The target is a MarR family protein from Actinomycetota.

Target sequence: MNDTKRRRSDRYDRSTMSSATETDTDTDAGDGRPSWTFLTNHAHVLVAIGQDPEMRQRDIADAVGITPGAVTRILAELEASGCVTHERVGRRNRYHINPEVHFRHPLESEVTIGQLIELTDGIID

Starting nanobody, numbered sequentially rather than by an antibody scheme: QLQLVESGGGLVQAGGSMRLSCAASRNIVGKLQGWHRQAPGKQRELVAKIFGTSTHYADSVKGRFTISRDNTKNTVYLQMNSLKVEDTAVYYCAALDLLGLRLYWGQGTQVTVSS

This is the structural model for those sequences.
């Protein structure tokens, strides 16, 4: 049952390995990150580029708590679905969110990604 | 938990300058950070916020205040120039962790501008 090293070796393995002791105390995982979140990482990436359209992918990865490769894959999926476009500006991408695109799950289909961005603005403002 | 500690407040003459600092107990890269203030008898208001390379300022302070940060020190600054008596308030540092949308506050630092 040691197939996790073969397929991938990063965040997923750490989560699995840490669960035996931390499961009972996991309202705060010690570094301030929760064991789970209501929003997916696609939503976290959208919120990050909504706040800084020129954010570097490595900084997005740090903010969301995932690998840079996962950020690249998520951005490609967001672009393929019409949520995001980008243009190259010097050494950085500038992202453009299409705020009229709806959430994909049927239970959430009345909500737009623009509304998600507005929610995060309202928290700190 | 993320702890935020403000410093740099005090008494200053109108027309003067002051810099506030907000030291974070953990890495601030990827967090949306801001300064709010609350004058006596008024509601707390956003003064400035910063995320990545993007900044935003309240109209009342635009051109006079500058928010910046030093990631190597996990510190955010508010440079306040051309201070006015109406800038007198308790200034609060805030950070929004976009993972889980959790908002953290500092304890505040008093800024008093005398005429």
């Amino acid at each position: 049952m040691n197939d996790t090293k073969r397929r991938r070796s990063d965040r997923y393995d750490r989560s699995t390995m840490s669960s035996a002791t931390e499961t009972d105390t996991d309202t705060d995982a010690g570094d301030g990150r929760p064991s789970w979140t209501f929003l997916t990482n696609h939503a976290h990436v959208l919120v990050a580029i909504g706040q800084d359209p020129e954010m570097r992918q490595r900084d997005i990865a740090d903010a969301v708590g995932i690998t840079p490769g996962a950020v690249t894959r998520i951005l490609a999926e967001l672009e393929a679905s019409g949520c995001v476009t980008h243009e190259r500006v010097g050494r950085r991408n500038r992202y453009h969110i299409n705020p009229e695109v709806h959430f994909r799950h049927p239970l959430e289909s009345e909500v737009t990604i623009g509304q998600l961005i507005e929610l995060t603005d309202g928290i700190i403002d | 938990q993320l702890q935020l500690v403000e410093s740099g407040g005090g008494l200053v003459q109108a027309g003067g300058s002051m810099r506030l600092s907000c030291a974070a107990s953990r890495n601030i890269v990827g967090k949306l950070q801001g300064w709010h203030r609350q004058a006596p008898g008024k509601q707390r208001e956003l003064v400035a916020k910063i995320f990545g390379t993007s900044t935003h300022y309240a109209d009342s302070v635009k051109g006079r205040f500058t928010i910046s940060r030093d990631n190597t020190k996990n510190t955010v600054y508010l440079q306040m120039n051309s201070l006015k008596v109406e800038d007198t308030a308790v200034y609060y540092c805030a950070a929004l962790d976009l993972l889980g949308l959790r908002l953290y506050w500092g304890q505040g630092t008093q800024v008093t501008v005398s005429s």

Nothing here is measured; all structures and binding effects are computational predictions.

## Design 1

The predicted effect of K31Y, T53G and S54T on affinity is strongly beneficial. In CDR2, G53 gives up a side-chain hydrogen bond to target D52 but keeps the backbone one, while T54 retains serine's bond to that aspartate and adds packing. In CDR1, Y31 grazes target G32, where lysine had no steady partner. Binder V29 also picks up target D62 and A63, and binder L96 reaches target T120, so the gain may reflect better overall seating. This becomes the working design.

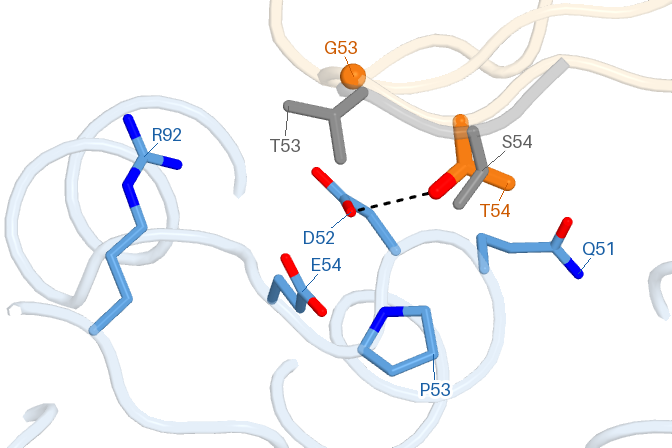
S54T and T53G near target Q51 and D52, with old side chains gray, new ones orange and target residues blue. Here and below, any dashes link polar atoms that lie close in one sampled model; the description keeps to bonds found in a majority of the models.

## Design 2

Next come G52N, G53T and T54S, and the result is predicted to bind more tightly than the working design. Where glycine only brushed target D52, N52 hydrogen-bonds to it and packs against both it and target M55. The other two replacements restore starting residues: T53 regains its second bond to target D52, and S54 now bonds to the target's Q51 backbone. A fuller polar network around the aspartate plausibly helps. All three are carried forward.

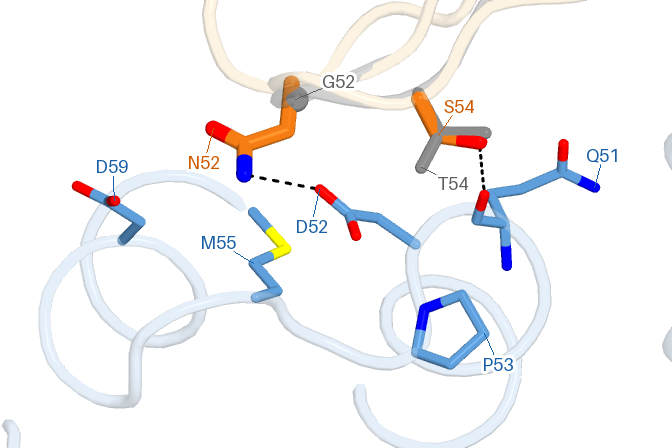
T54S and G52N beside target Q51, D52 and M55.

## Design 3

Incorporating L32V, T53H and L98I is expected to boost affinity. In CDR3, I98 lies against target V47 and A63, whereas the working design's leucine touched target T120. V32 keeps target Q51 but loses I124, and H53 holds target D52 through its backbone alone. Since those two shed contacts, isoleucine's fit on the nonpolar helical surface is an attractive explanation, though it is not isolated. This is the new working design.

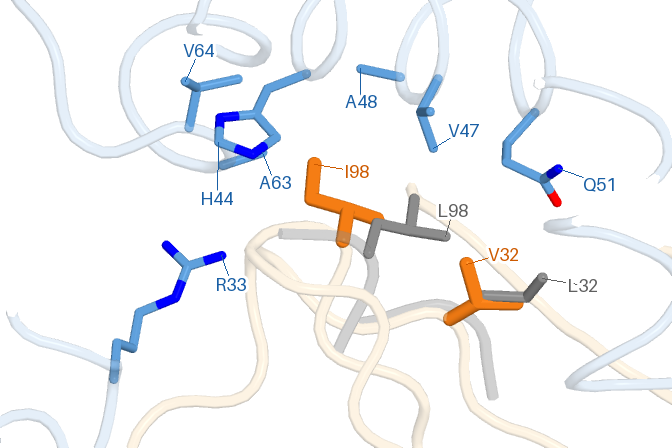
L98I and L32V with target V47, Q51 and A63.

## Design 4

With G30V, F51L and N52S in place, predicted binding falls sharply. The variant has no reliable placement, so only the old contacts offer clues. F51 covered target A48, Q51 and M55, and N52 bonded to target D52; smaller side chains may underfill that patch. The working design stays.

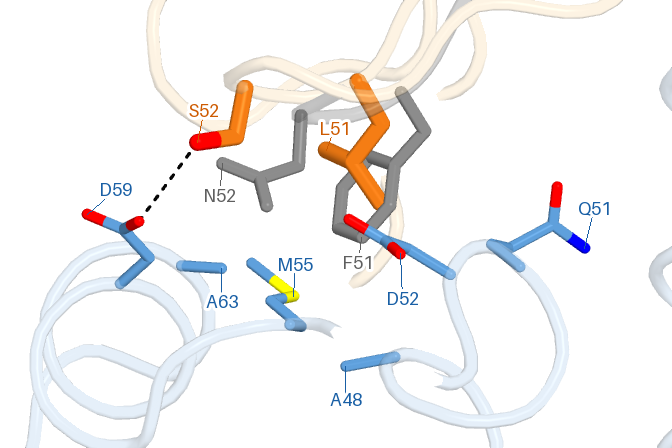
F51L and N52S near target A48, Q51, D52 and M55.

## Design 5

Against the working design, the computed outcome for F51Y, N52G and L99H is a large loss. Y51 keeps phenylalanine's partners, while G52 loses the bond to target D52. H99 retains leucine's contacts with target R33, H44 and V64 and adds a bond to the V64 backbone. Burying more polar groups may cost more than that bond repays, and binder V29 and I98 both leave target A63.

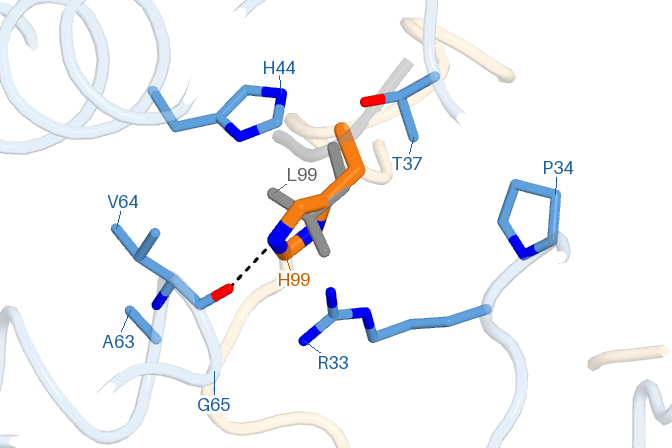
L99H among target R33, H44 and V64.

## Design 6

My read on F51R, N52G and S54T is a large predicted loss in affinity. No dependable complex emerges. Arginine would bring a charge to the largely nonpolar patch at target A48 and M55 where phenylalanine sat, a likely mismatch.

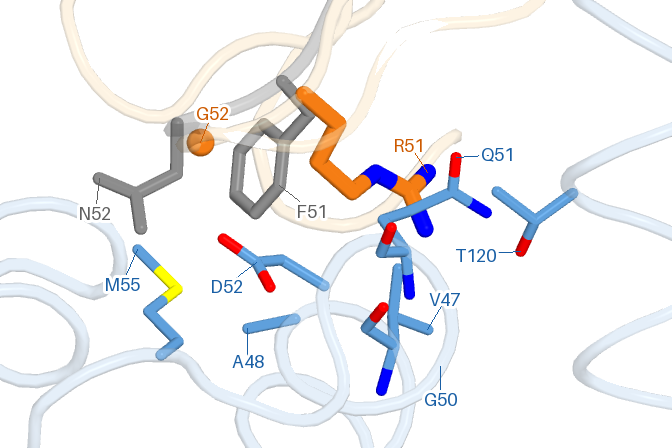
F51R and N52G, laid onto the earlier pose, near target A48, Q51 and M55.

## Design 7

The modelled effect of V32N, L96M and L99N is strongly detrimental. N32 hydrogen-bonds to target Q51, and N99 to target H44 and the A63 backbone, where their predecessors only made packing contacts. However, M96 loses target I124, and binder D97 loses its salt bridge to target R33. Extra hydrogen bonds apparently make a poor trade here, perhaps because amides must shed water to form them.

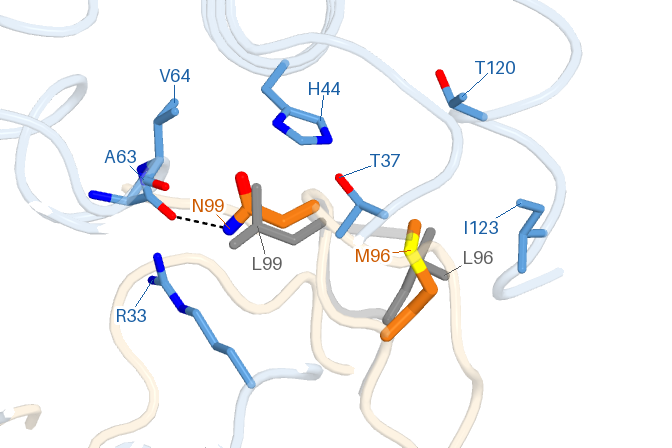
L99N and L96M with target H44, A63, V64 and I123.

## Design 8

Here the replacements are V29F, N52G and H53D, and the result is predicted to bind about as tightly as the working design. F29 adds target M55 and D59 to valine's contacts, while G52 loses its bond to target D52. D53 forms a salt bridge with target R92 but sits near the like charge of target D52. Gains and costs may cancel, and N52 appears dispensable in this setting. None of the three is kept.

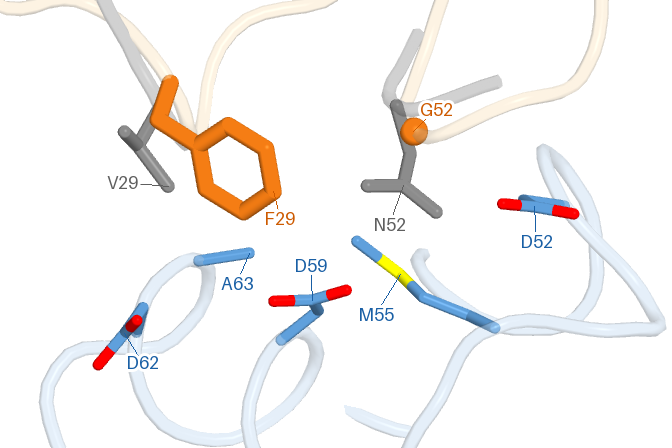
V29F and N52G near target D52, M55, D59 and D62.

## Design 9

Incorporating S54N, A94K and L101Y is expected to reduce affinity greatly. The variant's position is uncertain. L101 nestled among target L39, L119 and I123, which may not accommodate a larger ring with a hydroxyl. Lysine would also add length and charge where A94 skimmed target I124.

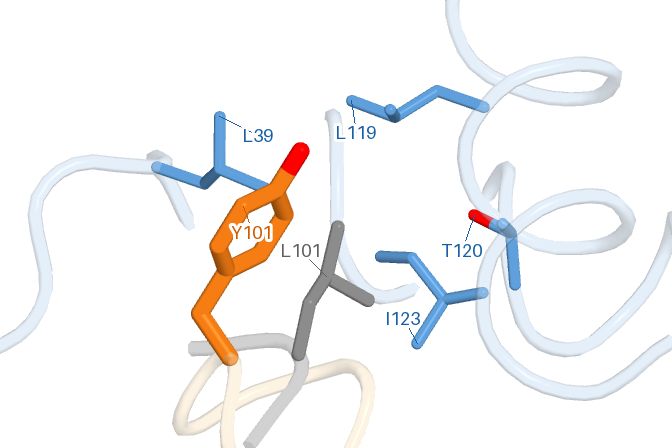
L101Y, laid onto the earlier pose, among target L39, L119 and I123.

## Design 10

With G30D, N52G and H56K in place, computed binding drops steeply. K56 gains a salt bridge to target D125, where histidine had no steady contact. But D30 puts a carboxylate beside target D62, binder V29 loses target D62 and A63, and G52 forfeits the bond to target D52. Repulsion may be unsettling CDR1.

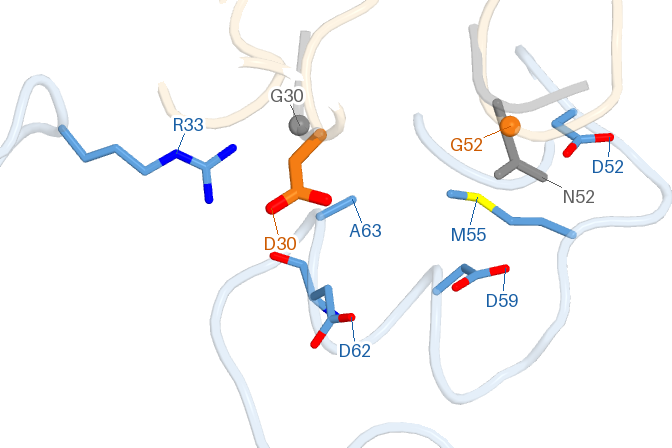
G30D and N52G near target D52, D62 and A63.

## Design 11

For S54R, A94M and L103W, the predicted outcome is a large loss relative to the working design. R54 forms a salt bridge with target D52 but approaches the positive target R94. W103 trades target I123 for T120, D121 and a bond to the L119 backbone. The binder shifts, perhaps to fit the added bulk, and its H36 loses the bond to the target's I124 backbone.

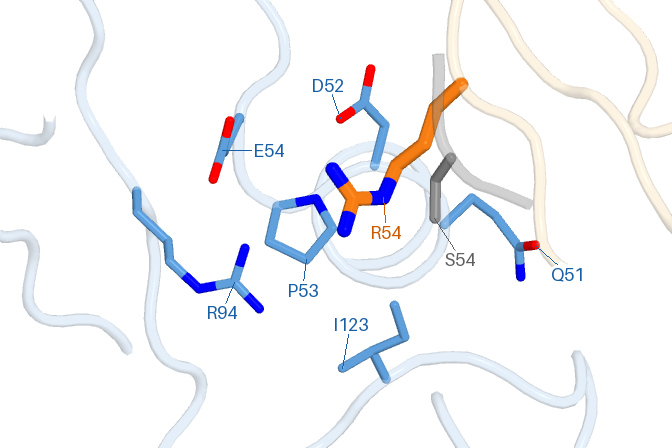
S54R with target Q51, D52 and R94.

## Design 12

I read R26S, S54D and L103N as a large loss in predicted affinity. No convincing arrangement is found. Serine may not reach target D31 and G32 as R26 did, D54 would face the like charge of target D52, and asparagine would replace leucine's hydrophobic contact with target I123. Any of these could contribute.

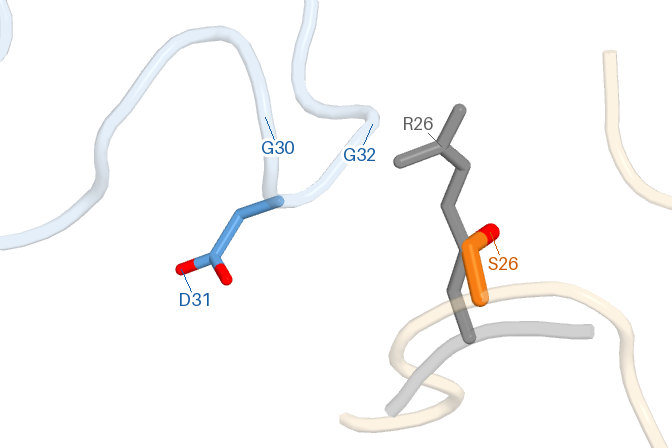
R26S beside target G30, D31 and G32.

## Design 13

The computed effect of N52G, L96H and L99G on affinity is severely detrimental. L96 rested on target I123 and I124, and L99 on target R33, H44 and V64; neither successor holds a steady contact, and G52 touches the target only lightly. The binder adopts a different pose, consistent with CDR3 losing two hydrophobic anchors.

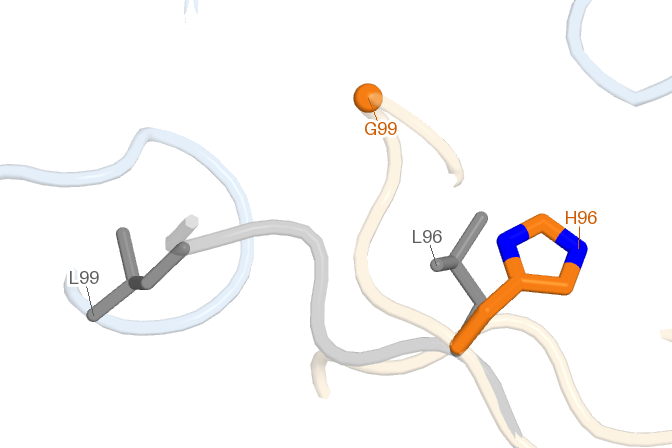
L99G and L96H, with the old binder laid onto the new pose.

## Design 14

The variant carrying F51L, S54R and I98V is predicted to bind far more loosely than the working design. Its contacts cannot be assigned reliably. Removing the F51 ring and shortening I98, which met target V47 and A63, may leave gaps against the target helices.

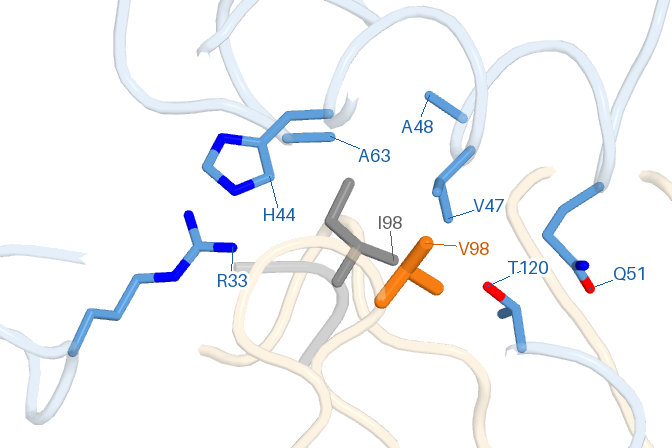
I98V, laid onto the earlier pose, near target V47 and A63.

## Design 15

Incorporating Y31F, F51Y and L99Y is expected to cut affinity sharply. Y31 made only glancing contacts, so I suspect the new tyrosines: one adds a hydroxyl near target A48 and M55, the other bulk near target H44 and V64. Without a trustworthy pose, this remains conjecture.

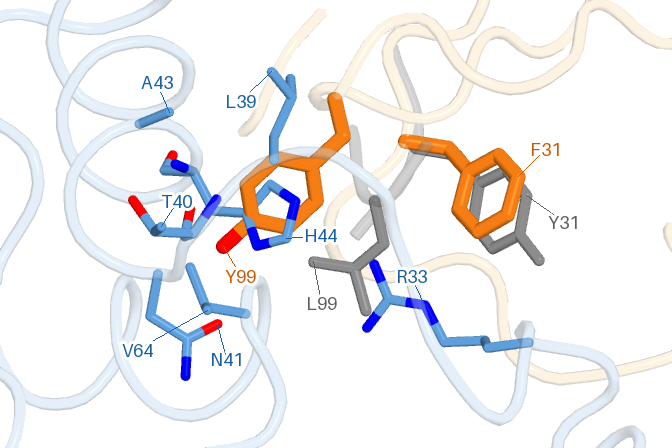
L99Y and Y31F, laid onto the earlier pose, with target R33, H44 and V64.

## Design 16

With Y31P, K49T and G100H in place, modelled binding falls a long way. The complex is poorly defined, but threonine cannot reproduce the salt bridges from K49 to target D121 and D125. Adding proline and removing glycine could also distort the binder's loops.

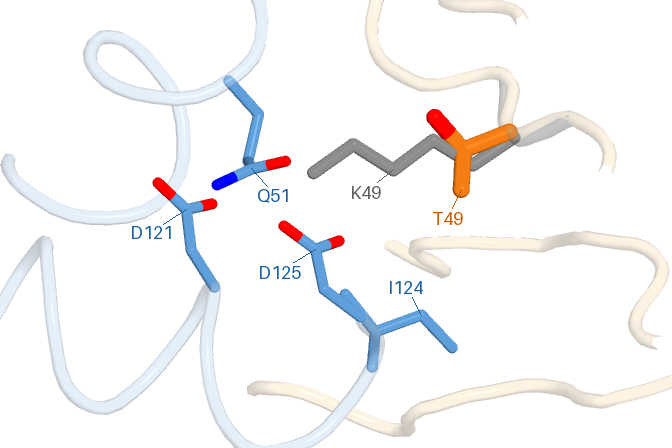
K49T, laid onto the earlier pose, near target D121 and D125.

## Design 17

Compared with the working design, G30D, F51R and L99H give a large predicted loss. No clear binding mode emerges. An acid near target D62, a charge over target A48 and a polar ring against target V64 could each be unfavorable; all have appeared in other losing combinations.

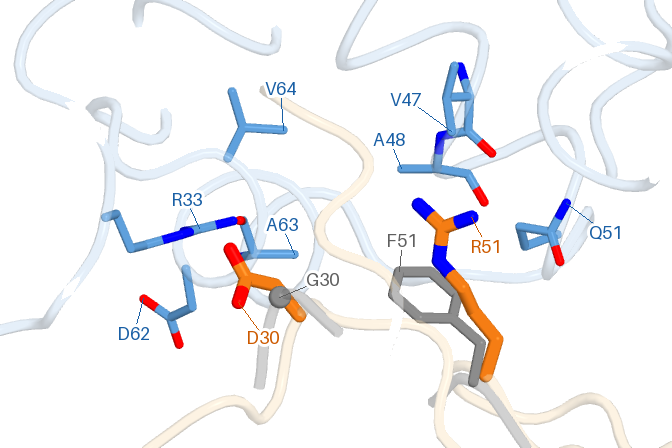
F51R and G30D, laid onto the earlier pose, near target A48, Q51 and D62.

## Design 18

My reading of F51V, N52A and G100H is a steep drop in expected affinity. The geometry is unresolved. Valine offers target A48 and M55 less surface than phenylalanine, alanine's side chain cannot bond to target D52, and histidine may crowd target T37 and H44, which G100 just brushed.

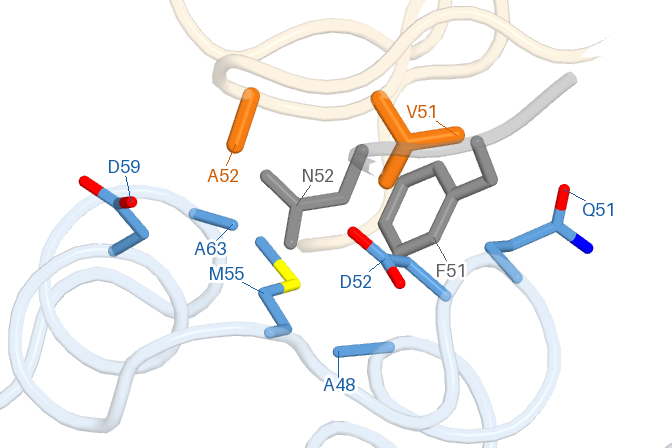
F51V and N52A beside target A48, D52 and M55.

## Design 19

The predicted effect of L96N, D97G and L99I is strongly detrimental. The binder cannot be placed with confidence. N96 would be polar against target I123 and I124, G97 removes the salt bridge to target R33, and I99 reshapes the side chain facing target H44. Their costs cannot be separated.

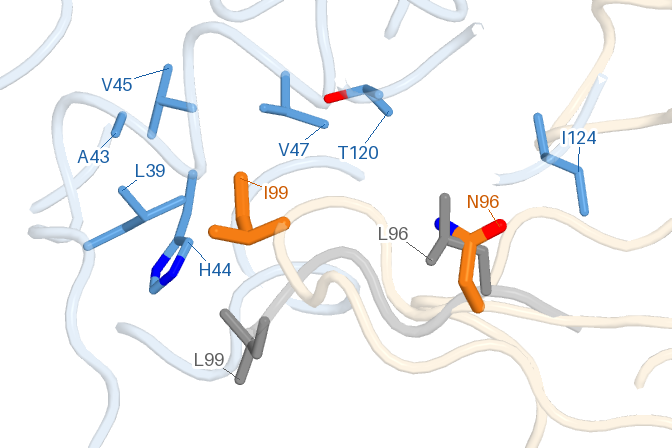
L99I and L96N, laid onto the earlier pose, with target H44, T120 and I124.

## The final design

Design 3 is the best overall and is predicted to bind far better than the start. Its net replacements are K31Y, L32V, G52N, T53H and L98I.

Final sequence: QLQLVESGGGLVQAGGSMRLSCAASRNIVGYVQGWHRQAPGKQRELVAKIFNHSTHYADSVKGRFTISRDNTKNTVYLQMNSLKVEDTAVYYCAALDILGLRLYWGQGTQVTVSS

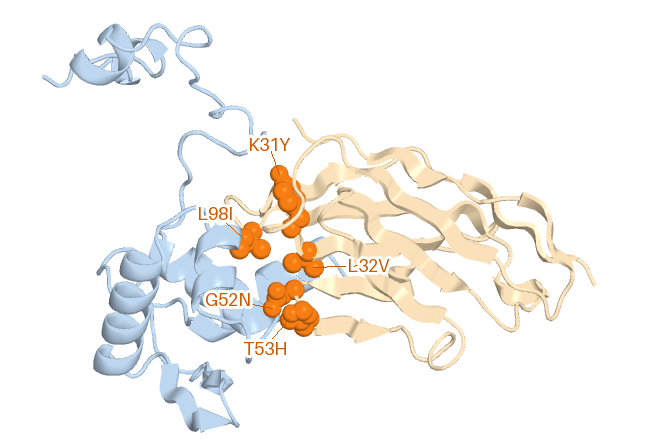
The final complex, with the target pale blue, the binder pale orange and side chains that differ from the start as orange spheres.

## What this target wants

Because replacements always come in groups, preferences at single positions are inferences. The predictions favor an aliphatic CDR3: I98 on target V47 and A63, L99 on target H44 and V64, and L96, L101 and L103 around target I123. In CDR2 they favor F51 over target A48, Q51 and M55, followed by neutral hydrogen-bonding residues such as N52 and S54 around target Q51 and D52. Binder position 53 bonds through its backbone and accepts varied side chains.

The favored charges pair binder K49 with target D121 and D125, and binder D97 with target R33. A nonpolar residue at binder position 29 covers target D62 and A63, while framework H36 bonds to the target's I124 backbone.

The predictions argue against replacing F51 or L99, even conservatively, against polar or bulky substitutes for the CDR3 leucines, and against an acid beside target D62. A new hydrogen bond or salt bridge is not expected to make up for disrupted hydrophobic packing.